The target is a NUMOD1 domain-containing DNA-binding protein from Mammaliicoccus: MEFNITELNNLLKNYYKSKAEMARSLNISKSHLDKVLKGEGIGVKVIEGLKKECLIHNLEFAELTIPPKLILENQIVKSIEIIDSNNEVLASISSRDIIIKEGLDVLFNY

The starting binder is an antibody Fv: VH: EVKLQESGPSLVKPSQTLSLTCSVTGDTDSAYAWSWIRQFPGNRLEYMGFVNYNGNTKYNPSLKSRISITRDTSKNQYYLDLNSVTTEDTAVYYCANGDLDYWGQGTTVTVSS VL: DIELTQSPATLSVTPGNSVSISCRASQSLVDSDGDNYLFWYQQKSHESPRLLIKYADELESGIPSRFSGSGSGTDFTLSINSVETEDLAVYFCQQDLNDLPTFGGGTKLEIK

The site runs from a helix bearing K13 and N14, through a loop bearing K17, to the helical residues A20, R24 and K30. The heavy chain (HC) covers the first part, the light chain (LC) covers the last, and they meet at K17. Binder residues are marked HC or LC and numbered sequentially along each chain; unmarked residues are the target's. Every structure and binding effect here is inferred by computation, not observed.

## Candidate 1

LC D33E and LC D96E lengthen two acids, which form salt bridges with K45 and K17 respectively. The change is predicted to help, and this becomes the parent sequence. Both bridges survive, and LC E96 adds a hydrogen bond to S18 and packing against K17 and A20. The extra reach probably suits this spot, though LC E33 may contribute.

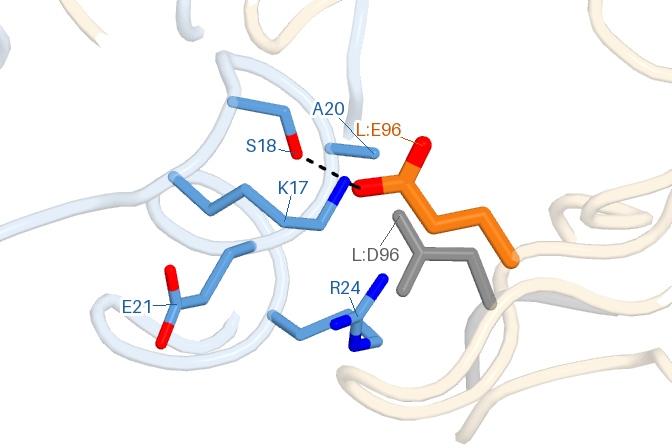
LC D96E near K17, S18, A20 and R24, with the old side chain gray, the new one orange and the target blue. Throughout, dashed lines are the polar contacts of just the one model drawn; the text follows the consensus of the predictions, so the two can differ.

## Candidate 2

HC N52T replaces a hydrogen-bond partner of the N14 backbone. LC E58K, L97S and P101E alter residues touching K30, the R24 backbone and K17 respectively. The variant is expected to bind more avidly than the parent sequence, and all four mutations carry forward. HC T52 rests against Y15 and Y16, while LC E101 gives K17 a second salt bridge. These gains may outweigh the bridge to K30 lost at LC 58.

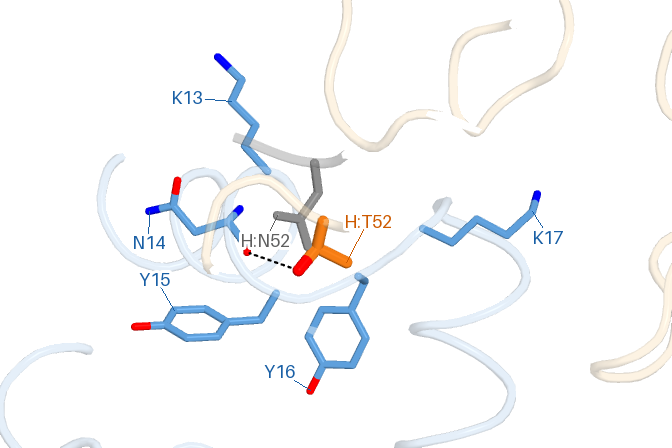
HC N52T beside N14, Y15 and Y16.

## Candidate 3

HC T52Y enlarges the residue against Y15 and Y16, and LC E96Q neutralizes an acid paired with K17. Affinity is estimated to be far lower than that of the parent sequence. The tyrosine hydrogen-bonds to E21, but LC Q96 keeps only a backbone bond to R24, and HC N54 loses its hold on N14 and Y15. Lost charge pairing and added bulk are both plausible causes.

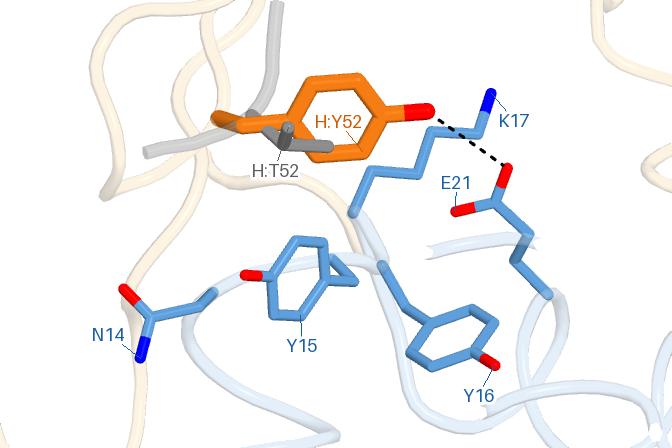
HC T52Y among Y15, Y16, K17 and E21.

## Candidate 4

HC A31S changes a residue with no lasting contact, and HC N56R one that only grazes Y15 and H57. This is predicted to be a better binder, and it becomes the parent sequence. HC R56 hydrogen-bonds to the Y15 backbone and forms a salt bridge with E21, an acid in a mostly basic site. Since HC S31 merely brushes K13, the arginine is the likelier contributor.

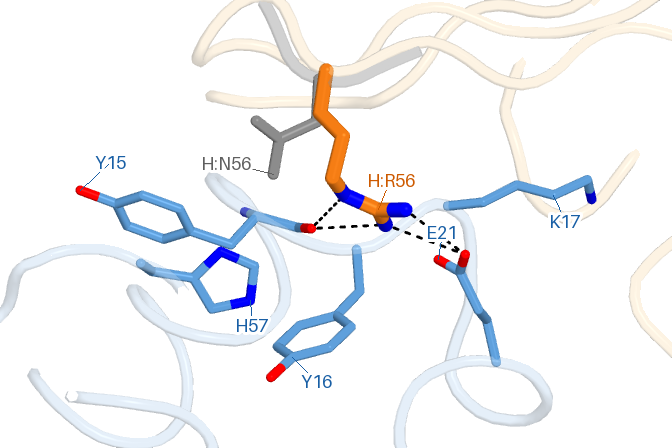
HC N56R near Y15, E21 and H57.

## Candidate 5

HC R56K shortens the partner of E21, and HC G98N adds a side chain where the backbone bonds to K17. LC Y55L replaces a ring against K30, and LC D99N neutralizes the partner of R24. With these mutations, the binder is expected to hold much less tightly. The bridges to E21 and R24 both disappear and the leucine scarcely reaches K30, any of which could explain the drop.

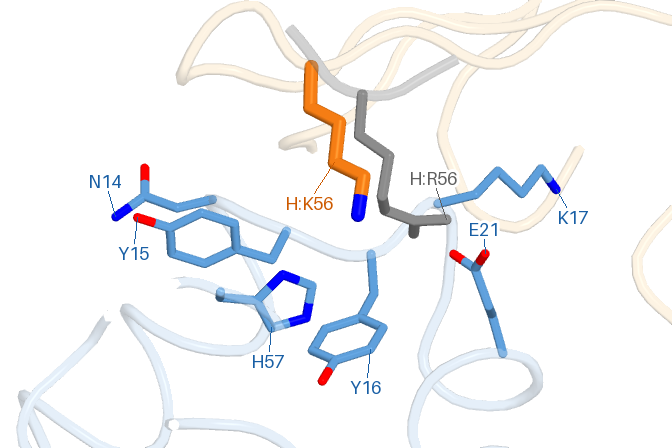
HC R56K near Y15 and E21.

## Candidate 6

HC F50Q and G98D alter two contacts with K17, HC T52L the contact with Y15 and Y16, and LC D31L the contact with S29 and K30. Against the parent sequence, the prediction is far weaker. No reliable binding arrangement emerges, so contacts cannot identify the cause.

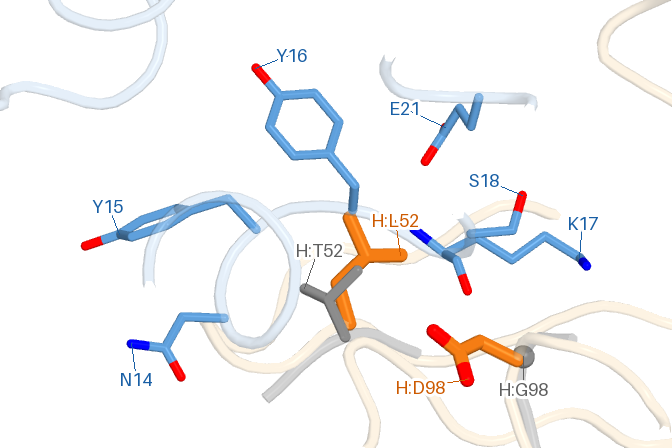
HC T52L and G98D near Y15, Y16 and K17, with the variant laid onto the parent's pose.

## Candidate 7

HC F50Y adds a hydroxyl to the ring against K17, and LC S97L restores leucine where serine skims R24. In the prediction, the change hurts badly. The tyrosine hydrogen-bonds to E21 and the leucine backbone to R24, but LC D31 lets go of S29 and K30. A slight shift across the interface may cost more than the new bonds return.

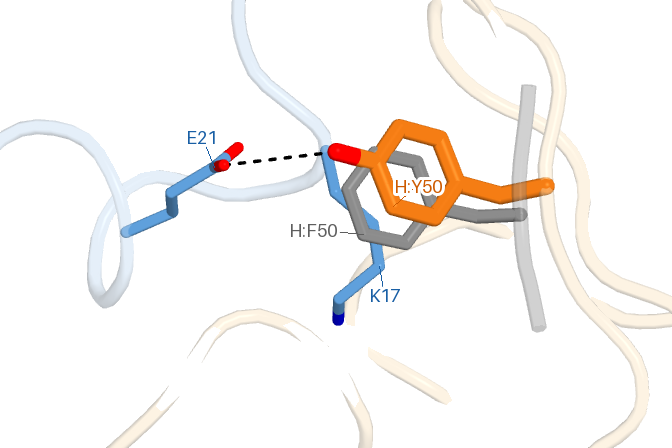
HC F50Y beside K17 and E21.

## Candidate 8

HC N54D charges a residue that touches Y15 and bonds backbone to backbone with N14. HC L100M changes one with no persistent contact. The variant is predicted to bind about as well as the parent sequence, which stays in place. HC D54 keeps both contacts, as might be expected of a similarly shaped side chain, and the methionine only brushes K17.

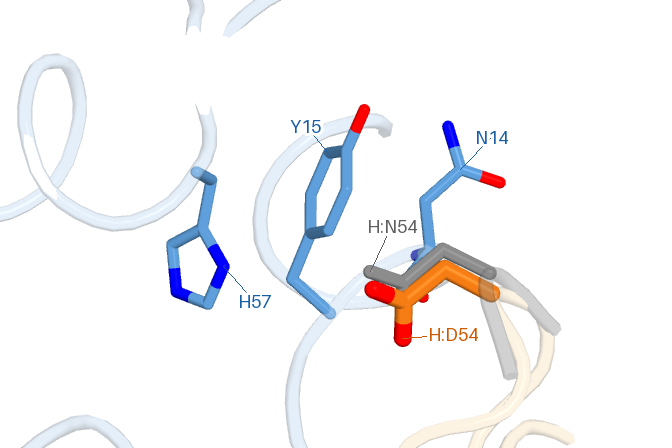
HC N54D beside N14 and Y15.

## Candidate 9

HC S35Y and F50Q change residues next to K17, HC K58L one grazing E21, and LC D99W the acid paired with R24. Estimated affinity falls far below that of the parent sequence. The binder docks differently, with the tryptophan against K35 and E40. Losing both the ring at K17 and the bridge to R24 may undermine the original arrangement.

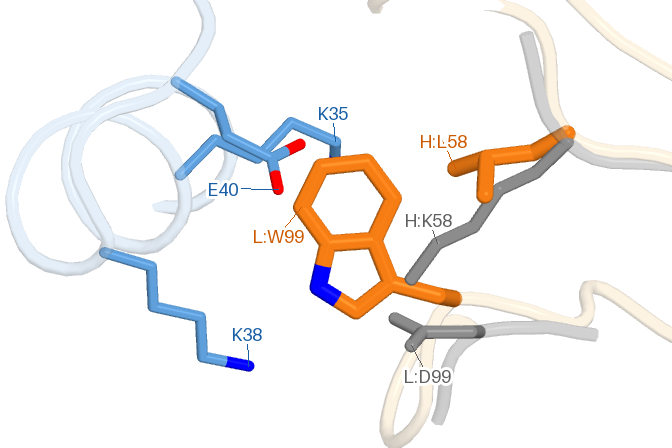
LC D99W and HC K58L with K35, K38 and E40, the old binder laid onto the new pose.

## Candidate 10

HC F50W enlarges the ring against K17, and HC D99S removes an acid loosely adjoining it. LC Y55R replaces a ring against K30, and LC S97A trims a marginal contact with R24. This is predicted to be a poorer binder than the parent sequence. The tryptophan still covers K17, but HC Y47 no longer does. LC R55 puts positive charge next to K30, and repulsion is a plausible cost.

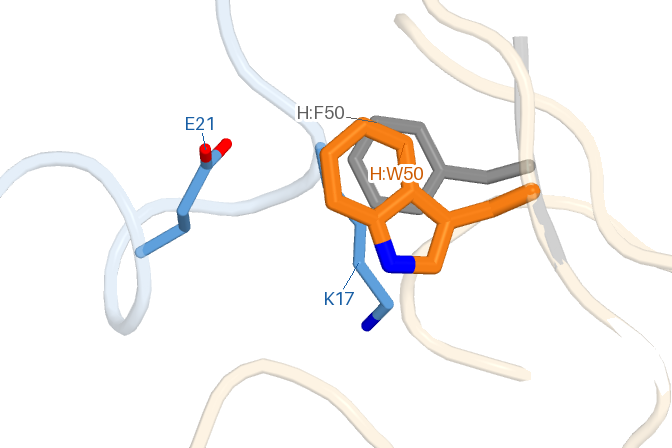
HC F50W beside K17 and E21.

## Candidate 11

LC E33D and E96D shorten the acids at S29 and K17. LC Y37E replaces a ring against A20 and K30, and LC N98D a residue whose backbone bonds to R24. Following these mutations, modelled binding is much less tight. Acids gather around K30 in new salt bridges, but LC 37 and 96 lose their packing on A20, and HC Y47 and G98 release K17. Extra charge pairing apparently cannot replace that fit.

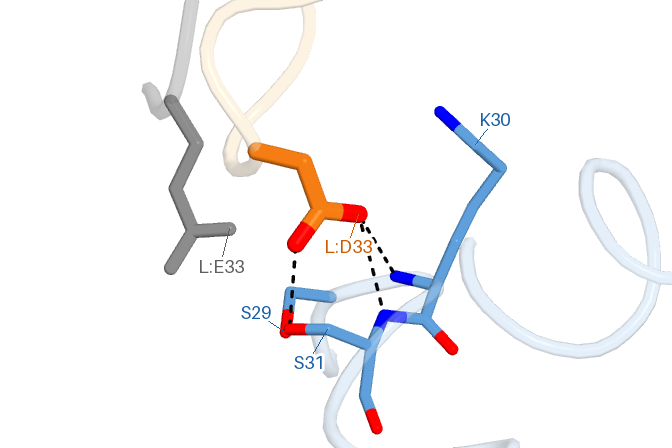
LC E33D with S29, K30 and S31, the old binder laid onto the new pose.

## Candidate 12

HC N54Y enlarges the residue at N14 and Y15, while LC Y37G removes the ring against A20 and K30. Relative to the parent sequence, computed binding is far weaker. The complex has no dependable pose, so crowding at one position and a gap at the other are only guesses.

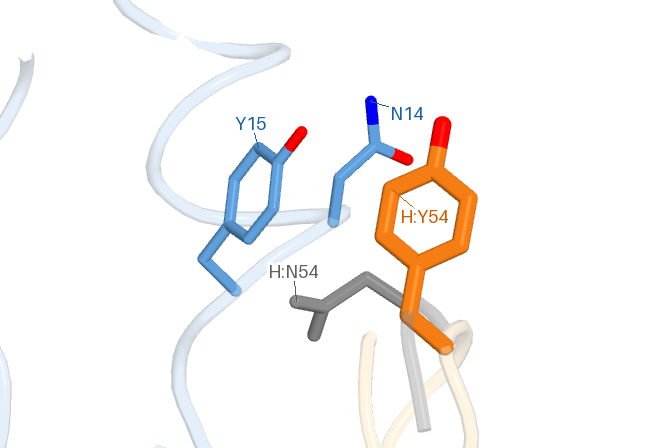
HC N54Y near N14 and Y15.

## Candidate 13

LC E33D and E96D again shorten the acids at S29 and K17, now with LC S97Y, at a marginal contact with R24, and LC D99G, at its salt-bridge partner. The change is predicted to hurt. LC D96 still pairs with K17 but misses S18 and A20, and R24 loses its bridge. A new backbone bond from LC Y97 to R24 seems too little compensation.

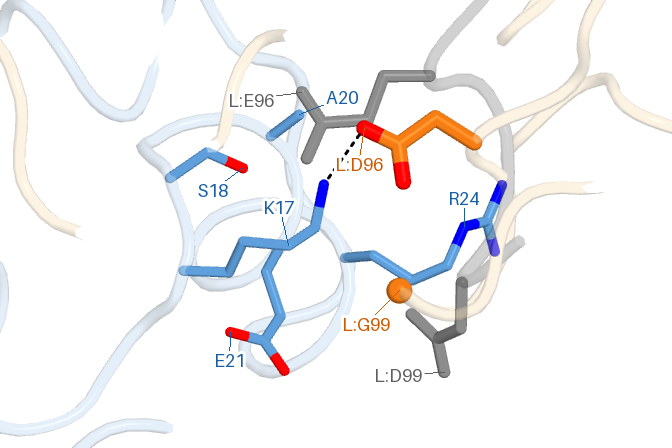
LC E96D and D99G near K17, S18, A20 and R24.

## Candidate 14

HC F50K puts lysine where a ring meets K17, and LC D31Y replaces an acid touching S29 and K30. The variant is expected to bind far less avidly than the parent sequence. Its placement is too uncertain to read contacts from, although a lysine facing K17 could be repelled.

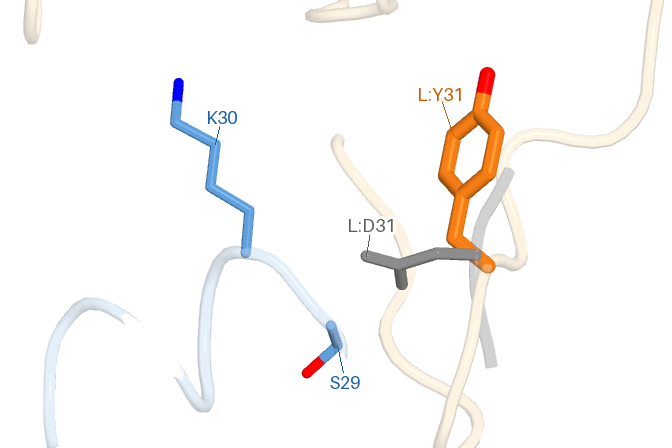
LC D31Y near S29 and K30.

## Candidate 15

HC R56K again changes the partner of E21, and LC Y37W enlarges the ring that touches A20 and hydrogen-bonds to the K30 backbone. Affinity is estimated to be much lower than that of the parent sequence. The lysine again fails to bridge to E21, while the tryptophan lies against A20 and R24, away from K30. Arginine's reach and tyrosine's hydroxyl may both matter.

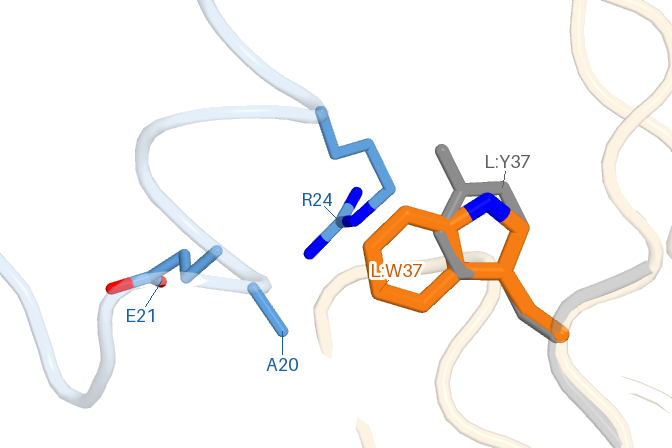
LC Y37W with A20, E21 and R24, the old binder laid onto the new pose.

## Candidate 16

LC E33D shortens the acid at S29, and LC Y37D replaces the ring against A20 and K30. LC E96V and E101G remove both acids paired with K17. The prediction is a poorer binder than the parent sequence. LC D31, D33 and D35 all bridge to K30, but this probably does not repay the loss of the ring and of both bridges to K17.

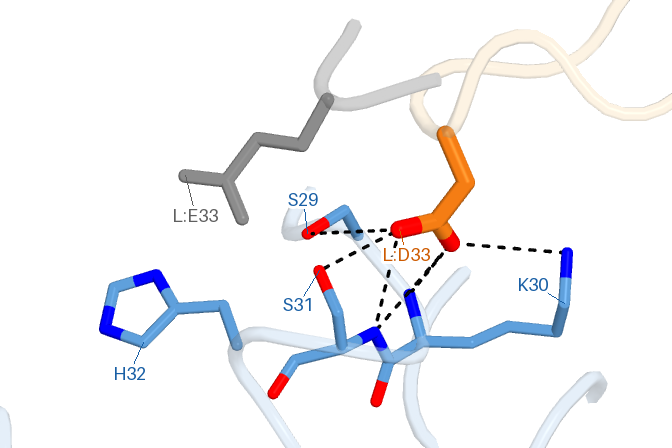
LC E33D beside S29, K30 and S31.

## What the target wants

The best design is candidate 4: VH: EVKLQESGPSLVKPSQTLSLTCSVTGDTDSSYAWSWIRQFPGNRLEYMGFVTYNGRTKYNPSLKSRISITRDTSKNQYYLDLNSVTTEDTAVYYCANGDLDYWGQGTTVTVSS VL: DIELTQSPATLSVTPGNSVSISCRASQSLVDSEGDNYLFWYQQKSHESPRLLIKYADKLESGIPSRFSGSGSGTDFTLSINSVETEDLAVYFCQQESNDLETFGGGTKLEIK

It carries HC A31S, N52T and N56R, with LC D33E, E58K, D96E, L97S and P101E. It is predicted to bind far better than the start, with moderate confidence in the interface.

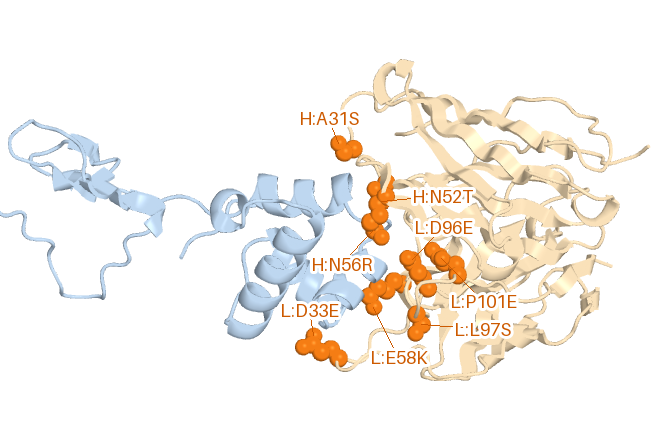
The final complex, target pale blue and binder pale orange, with side chains that differ from the start as orange spheres.

Mutations always came in groups, so individual preferences remain inferences. The predictions favor enclosing K17 with aromatic rings at HC Y47 and F50 and glutamates at LC 96 and 101, the former long enough to reach S18 and A20. They favor compact threonine at HC 52 against Y15 and Y16, arginine at HC 56 for E21, and an acid at LC 99 for R24. Around S29 to S31, they favor LC D31, E33 and D35, with tyrosines at LC 37 and 55 against K30. HC 54 appears to accept asparagine or aspartate.

The predictions argue against replacing HC F50 or LC Y37, even with other aromatics, shortening or neutralizing LC E96, and swapping HC R56 for lysine. They also discourage placing positive charge beside the target's lysines, or trading the fit around K17 and A20 for more salt bridges to K30.